The target is a DUF1841 family protein from Planctomycetota, possibly a single domain of it. The binder is a nanobody, numbered sequentially along its chain.

Target sequence: MTKKRRHNEKLSEDDALQLVLKSHPEWRRQWERGTLPDEMLGEDGEPMSPHMHLQIHVVVERQLADDEPKGVVAVARELEQLGVSKHEVRHAIGRAVANQLWKLMHELREFDVDEYMAELREIVKSYQ

Starting nanobody: EVQLVESGGGLVQAGGSLRLSCVASGISRMSFVLAWYRQPPGNERDWVATIVKGKISYADSVKGRFTVSRDNAKNTLYLQMNSLEPEDTATYYCWDFFRQIWGQGTLVTVSS

A model of the two together, with the target as the first chain:
């Protein structure tokens, strides 16, 4: 608590990571030691990358803190009003980030902010 | 404030080599997903290569001639370009997927 973000400052990556690590205590110690593995089994028994998972969460925390892209906070607020927990909101938004990564890797396209925001709005509709 | 700055471009004869650097400043750690793109004069930007952690993918037109590497201690992404052809003439950009930022570009001109 010795470091505060002023009202008009963007959330730093270091501060976002600390927020994310608080919600991933199983990985915080490994992260601090530099021993977090490149790959591990996910809950479904399939390989996953904890580093990539954390980085997606950092992106989501920064988006929500700064409302960038503009409108992402409104999406989160609507989902919460529909009964979606803050945790699930972050995972839903993270899934949209992951979809853009998939398109980069398989369709050779850069991040498309308009598609991303449209996907977020579809996610809201799916809970209505 | 995160910035990406490319360097290493210039004029080179066909068959020659260049190494481009992309230095990230204002951060303690580079993104796990970085890419090189290029924009030939008068044309749209084309994908060149992507690195996802340690996995690298290349456009067909550069496979076997270009090599991507990264040095996390220096926050630097590299593009080694060998056997350059006039068709490789372009402004080369590095791009950070998670931060959604581009470098300013570095011009590579390959003369025949």
């Amino acid at each position: 608590m010795t470091k505060k973000r002023r009202h008009n400052e963007k959330l730093s990556e270091d501060d976002a990571l600390q927020l994310v690590l608080k919600s991933h205590p199983e990985w915080r110690r490994q992260w601090e030691r530099g021993t977090l593995p490149d790959e591990m089994l996910g809950e479904d028994g399939e390989p996953m990358s904890p580093h990539m998972h954390l980085q997606i969460h950092v992106v989501v925390e920064r988006q929500l803190a700064d409302d960038e892209p503009k409108g992402v906070v409104a999406v989160a607020r609507e989902l919460e009003q529909l009964g979606v927990s803050k945790h699930e909101v972050r995972h839903a938004i993270g899934r949209a980030v992951a979809n853009q990564l998939w398109k980069l890797m398989h369709e050779l396209r850069e991040f498309d902010v308009d598609e991303y925001m449209a996907e977020l709005r579809e996610i809201v509709k799916s809970y209505q | 404030e995160v910035q990406l700055v490319e360097s290493g471009g210039g004029l080179v004869q066909a068959g020659g080599s260049l190494r481009l650097s992309c230095v990230a400043s204002g951060i303690s750690r580079m993104s796990f997903v970085l890419a090189w793109y290029r924009q030939p004069p008068g044309n749209e930007r084309d994908w060149v290569a992507t690195i996802v952690k340690g996995k690298i993918s290349y456009a067909d037109s550069v496979k076997g001639r270009f090599t991507v590497s990264r040095d996390n201690a220096k926050n630097t992404l590299y593009l080694q370009m060998n056997s350059l052809e006039p068709e490789d003439t372009a402004t080369y950009y590095c791009w950070d997927f998670f931060r959604q930022i581009w470098g300013q570009g570095t011009l590579v001109t390959v003369s025949s």

The site is largely helical, taking in target residues E13, W31, H51 to V59 and V97 to M105, with loops contributing D38, S49, L108, E110 and F111. Every structure and binding effect described here is computed, not measured. Each mutant is one swap in the current lead, initially the starting nanobody.

## Mutant 1

Problem: Binder R29 in CDR1 only grazes target E13 and W31. What does R29P do?

Solution: Predicted binding is essentially unchanged, and the lead stays. Proline makes no lasting target contact, while binder K53 gains a hydrogen bond to target S49. The arginine apparently contributes little.

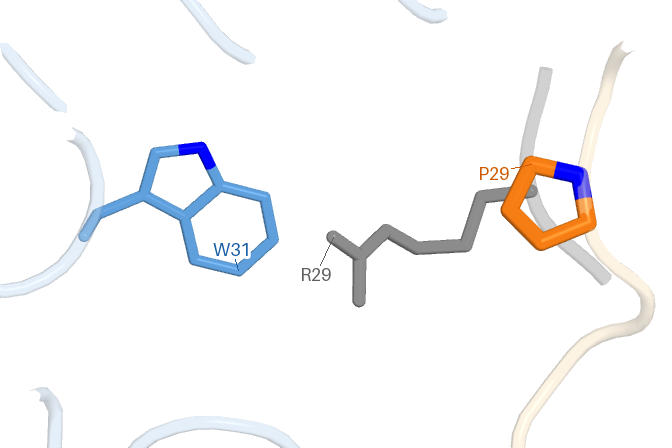
R29P near target W31, with the old side chain gray, the new one orange and target residues blue. Here and below, any dashes link polar atoms that lie close in one sampled model; only those that persist from model to model count as bonds in the text.

## Mutant 2

Problem: In CDR3, binder F97 rests against target Q100, L101, L104 and F111. How does F97Y fare?

Solution: The mutant is predicted to bind more weakly. It has no reliable pose from which to read contacts, but the added hydroxyl may be hard to accommodate in these mostly nonpolar surroundings.

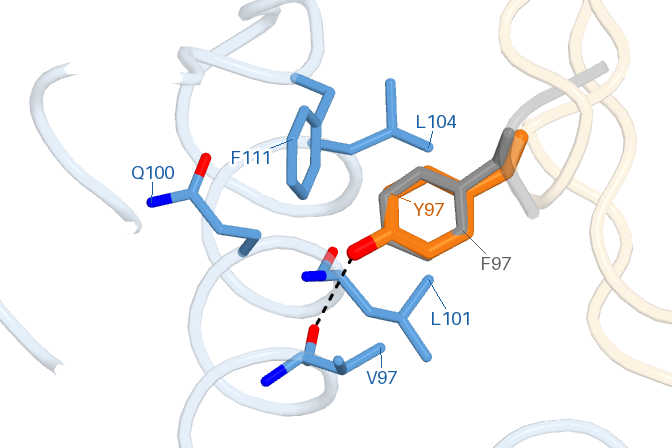
F97Y with target V97, Q100, L101, L104 and F111.

## Mutant 3

Problem: The binder's own Q100, in CDR3, lies against target F111. What follows from Q100I?

Solution: The modelled interface deteriorates, and the binder's placement becomes uncertain. Isoleucine is more hydrophobic, but its branching near the backbone may fit this loop poorly.

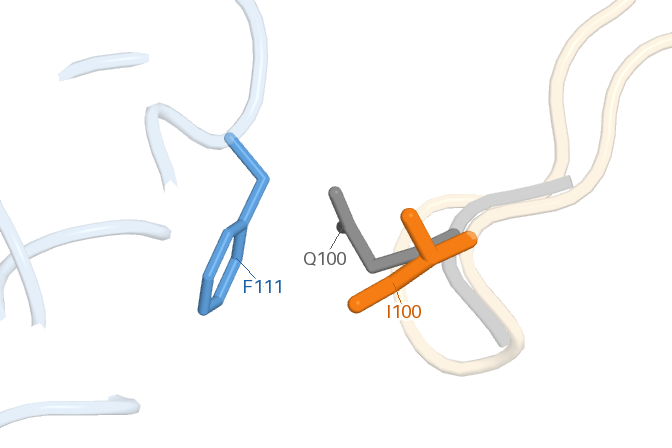
Q100I beside target F111.

## Mutant 4

Problem: What if the same binder glutamine, touching target F111, undergoes Q100T?

Solution: This is a poorer predicted binder, with no dependable pose. Threonine and isoleucine differ in polarity but are both shorter and beta-branched, suggesting that glutamine's reach or flexibility matters.

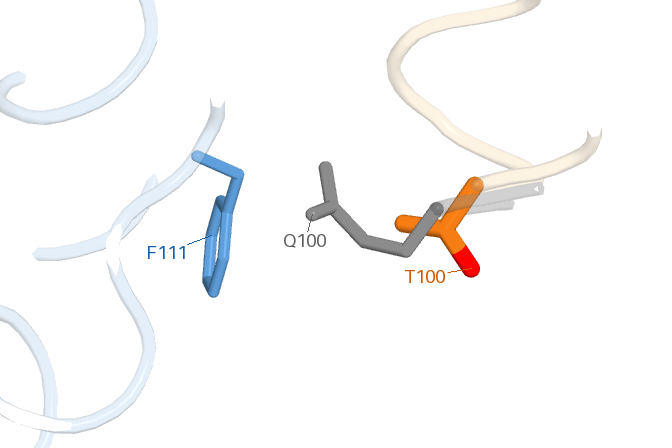
Q100T beside target F111.

## Mutant 5

Problem: Binder F98 in CDR3 nestles among target M52, Q55, I56 and V59. What is the effect of F98V?

Solution: Predicted binding is weaker, and no convincing arrangement emerges. Valine is probably too small to cover the nonpolar surface that the ring occupies.

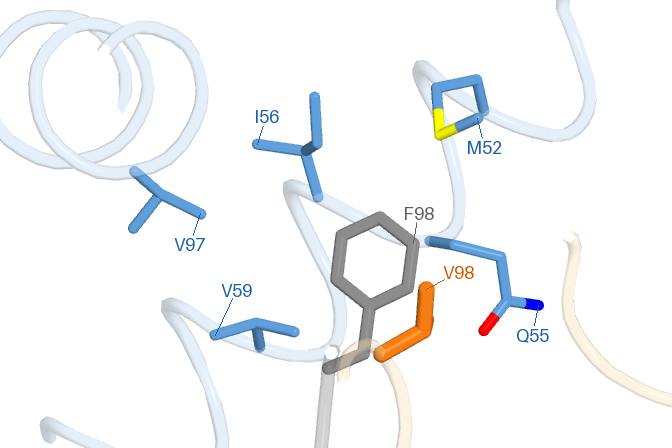
F98V with target M52, Q55, I56, V59 and V97.

## Mutant 6

Problem: Binder R99 in CDR3 touches target E13 and forms a salt bridge with it, but also sits near positively charged target R62. How does R99Y compare?

Solution: It is predicted to bind more weakly, with an unresolved pose. Losing the salt bridge likely costs more than relieving the repulsion gains.

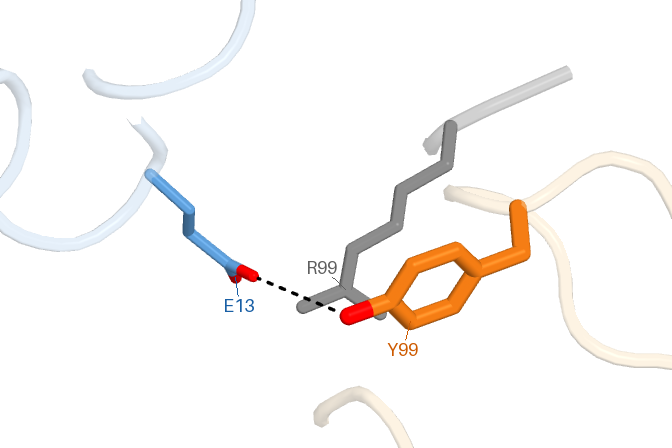
R99Y near target E13.

## Mutant 7

Problem: In CDR1, binder F32 contacts target H51, M52 and Q55, and makes a backbone hydrogen bond to Q55. What does F32L do?

Solution: The modelled interface improves, and F32L becomes the current lead. Leucine keeps all these interactions, and binder K53 now leans on target S49. The contacts hardly explain the gain, though a smaller nonpolar side chain may fit more comfortably.

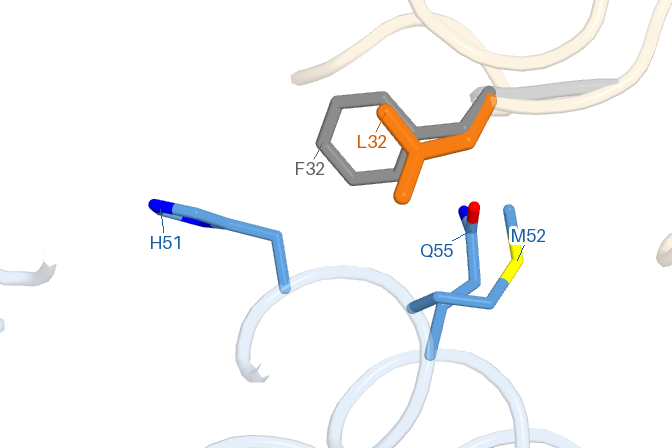
F32L with target H51, M52 and Q55.

## Mutant 8

Problem: Binder L32 has the same target partners, H51, M52 and Q55. What happens with L32T?

Solution: Predicted binding weakens, so leucine stays. Threonine retains the contacts and adds a hydrogen bond to target Q55. Binder R29 gains a salt bridge to target D38 and touches target H51, while binder M30 makes a backbone hydrogen bond to target Q55. These additions do not explain the loss; perhaps leucine's nonpolar bulk is worth more.

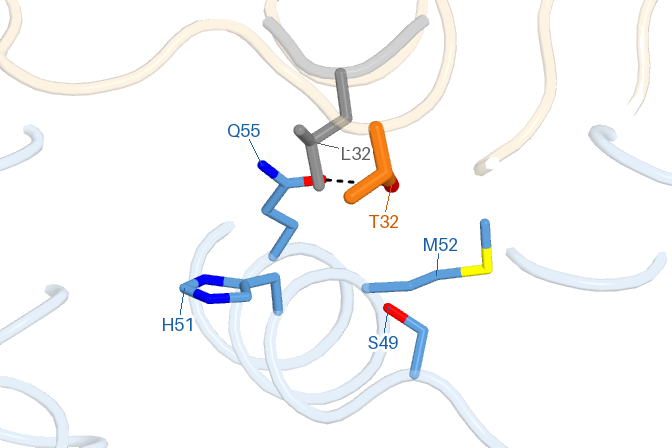
L32T with target S49, H51, M52 and Q55.

## Mutant 9

Problem: Binder F97 sits against target Q100, L101, L104 and F111. What is expected of F97E?

Solution: It is a much poorer predicted binder, lacking a credible pose. Glutamate probably pays heavily for burying a charge among hydrophobic side chains.

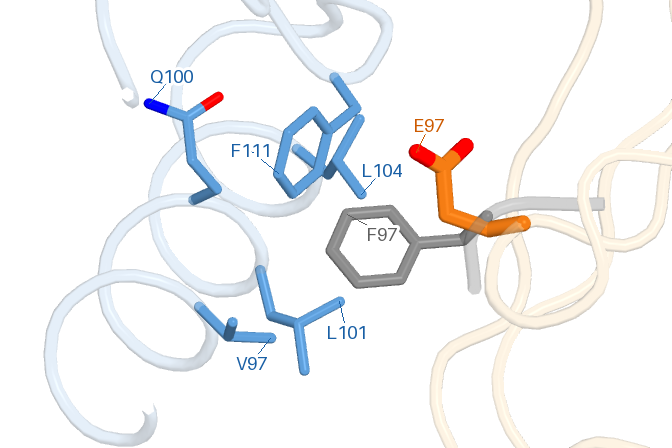
F97E with target V97, Q100, L101, L104 and F111.

## Mutant 10

Problem: In that same patch of target Q100, L101, L104 and F111, how does the binder swap F97W fare?

Solution: The mutant is predicted to bind more tightly and becomes the current lead. Tryptophan keeps those partners and reaches target V97, suggesting that a larger ring fills the space better. Nearby, binder W95 stops packing against target L104 and E110, and binder W102 leaves E110. Binder Y37 gains a hydrogen bond to target E110, and binder M30 a backbone hydrogen bond to target Q55.

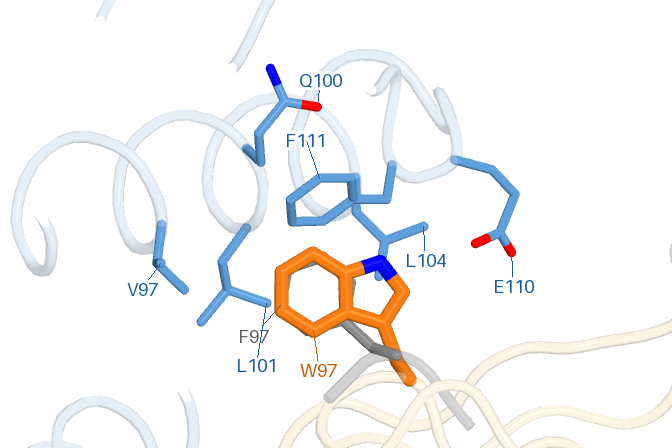
F97W with target V97, Q100, L101, L104, E110 and F111.

## Mutant 11

Problem: Binder W97 spans target V97, Q100, L101, L104 and F111. What follows from W97V?

Solution: The modelled interface deteriorates sharply, leaving no trustworthy pose. Being hydrophobic seems insufficient here, since valine would leave much of the space empty.

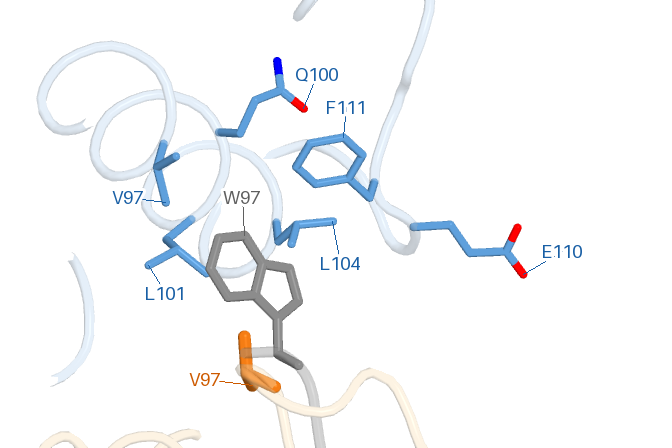
W97V with target V97, Q100, L101, L104, E110 and F111.

## Mutant 12

Problem: Binder R99 holds its salt bridge to target E13. What does R99P do?

Solution: Predicted binding is far weaker, and the binder cannot be placed reliably. Like tyrosine, proline removes the charge, and its rigid backbone may also distort CDR3.

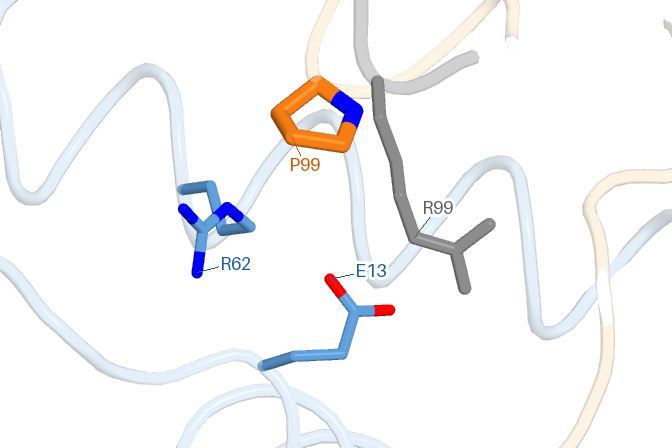
R99P laid onto the earlier design's pose, with target E13 and R62.

## Mutant 13

Problem: Binder S57 in CDR2 has no persistent contact with the target. What is the effect of S57F?

Solution: This is a better predicted binder, and the swap is carried forward. The ring settles against target M105 and L108, probably extending the hydrophobic interface over surface that serine cannot reach.

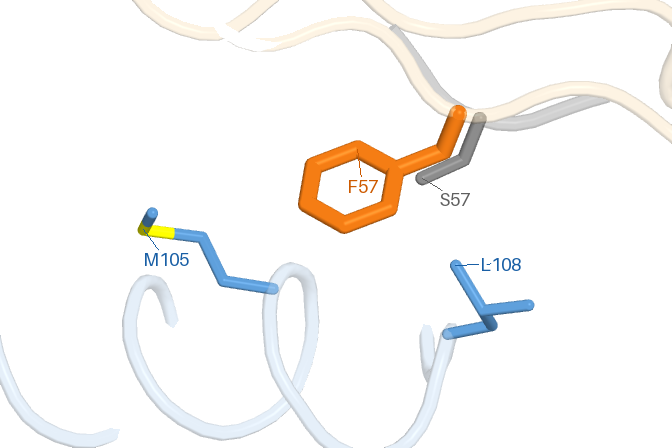
S57F with target M105 and L108.

## Mutant 14

Problem: In the current lead, binder R29 touches target W31 and H51 and hydrogen-bonds to H51. How does R29F compare?

Solution: Predicted binding is stronger, and R29F joins the lead. Phenylalanine gives up target H51 and lies against target E13, W31, Q55 and V58. Binder S28 also gains packing and a backbone hydrogen bond with target E13. The ring likely supplies a snug fit that neither arginine nor proline offers.

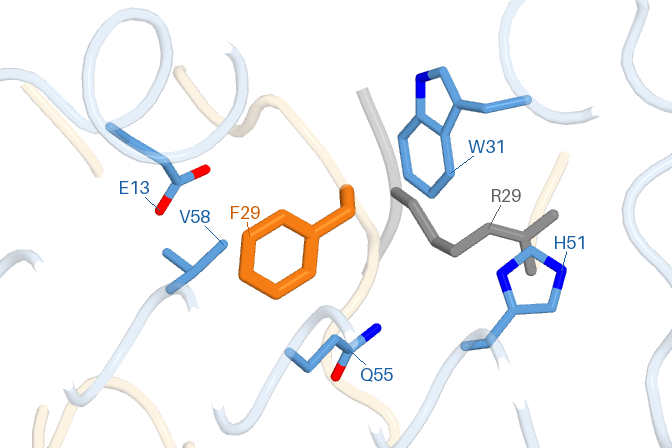
R29F with target E13, W31, H51, Q55 and V58.

## Mutant 15

Problem: Binder G26 in CDR1 just brushes target E13. What happens with G26D?

Solution: The modelled interface is about as good as before, and glycine is kept. Aspartate also only skims target E13, so this position is probably too peripheral for the charge to matter much.

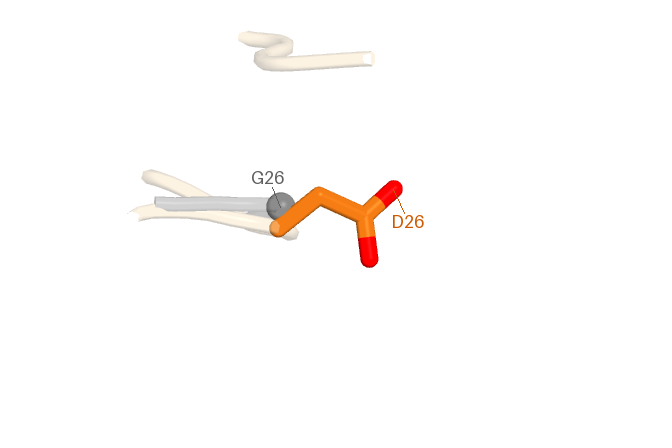
G26D, with no target residue close enough to be drawn.

## Mutant 16

Problem: Binder F98 contacts target M52, Q55, I56 and V59. What is expected of F98K?

Solution: The mutant is predicted to bind much more weakly, with no settled pose. Lysine removes the ring and presumably forces a charge into a largely nonpolar patch.

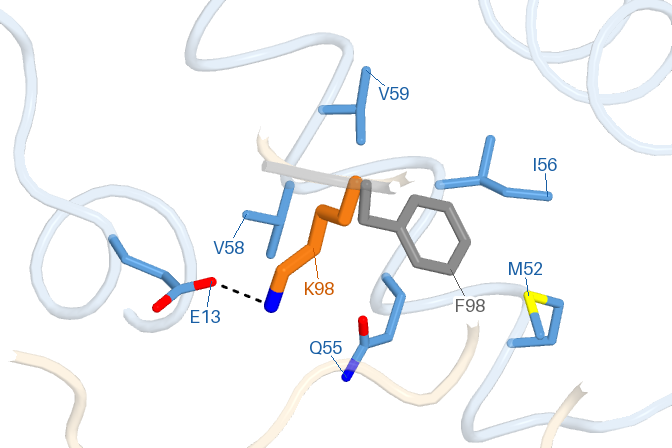
F98K with target E13, M52, Q55, I56, V58 and V59.

## Mutant 17

Problem: Binder S28 in CDR1 meets target E13 through packing and a backbone hydrogen bond, and also hydrogen-bonds to target D14. What does S28A do?

Solution: Predicted binding is weaker, so serine stays. Alanine keeps the interactions with target E13 but merely touches target D14. Binder F29 loses contact with E13, while binder R99 packs against it. The missing hydroxyl bond to D14 is the likeliest cause.

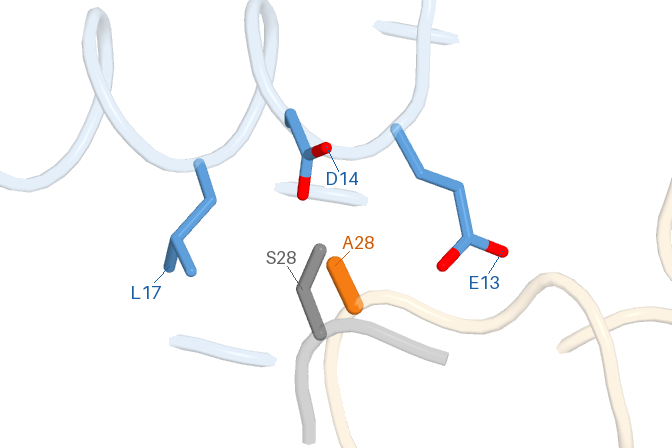
S28A with target E13, D14 and L17.

## Mutant 18

Problem: Binder F57 covers target M105 and L108. How does F57L fare?

Solution: Predicted binding holds about level, and the lead keeps phenylalanine. Leucine touches target M105 but not L108, suggesting that nonpolar contact with M105 provides most of the benefit.

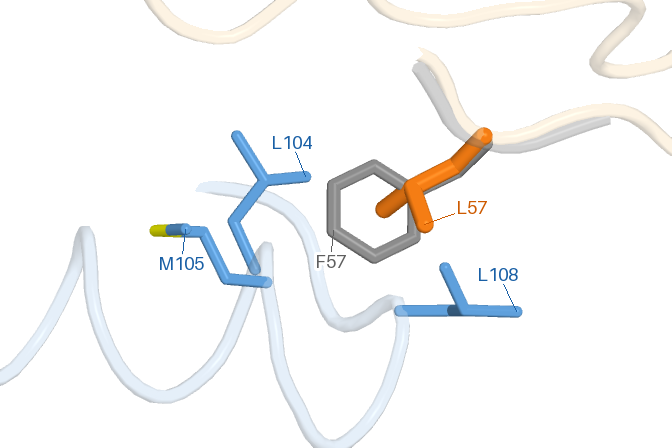
F57L with target L104, M105 and L108.

## Mutant 19

Problem: With binder F98 set among target M52, Q55, I56 and V59, what follows from F98R?

Solution: The modelled interface deteriorates greatly, and no reliable pose is found. Arginine is large and has a flat end, but its charge, like lysine's, probably makes it unsuitable here.

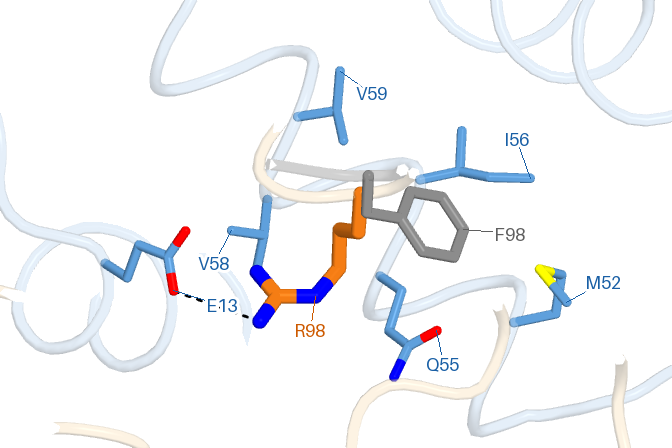
F98R with target E13, M52, Q55, I56, V58 and V59.

## The resulting design

The best design is R29F+F32L+S57F+F97W. It is predicted to bind far more tightly than the starting nanobody, and its interface is modelled with confidence.

Final nanobody: EVQLVESGGGLVQAGGSLRLSCVASGISFMSLVLAWYRQPPGNERDWVATIVKGKIFYADSVKGRFTVSRDNAKNTLYLQMNSLEPEDTATYYCWDWFRQIWGQGTLVTVSS

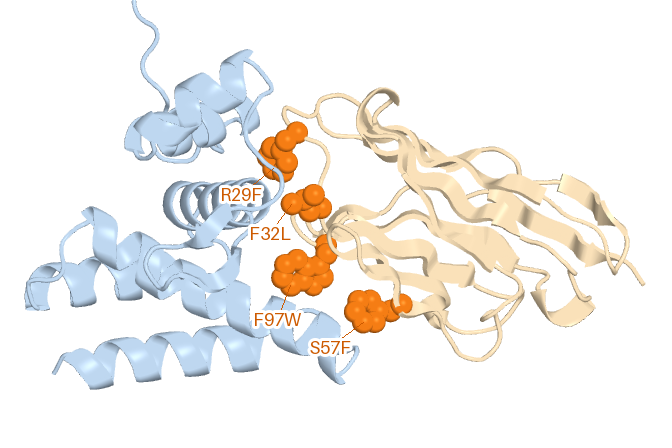
The whole final complex, with the target pale blue, the binder pale orange and side chains that differ from the start as orange spheres.

## What this target wants

The predictions favor a hydrophobic core built on large CDR3 rings: binder W97 against target Q100, L101, L104 and F111, and binder F98 against target M52, Q55, I56 and V59. Around it, they favor binder F29 by target W31 and V58, binder L32 by target H51 and M52, and phenylalanine or leucine at binder position 57 over target M105.

At the rim, they favor keeping binder R99 paired with target E13, binder S28 hydrogen-bonded to target D14, and glutamine at binder position 100. They disfavor small or charged side chains at binder positions 97 and 98, tyrosine at 97, tyrosine or proline at 99, isoleucine or threonine at 100, and threonine at 32, even though that last swap adds hydrogen bonds.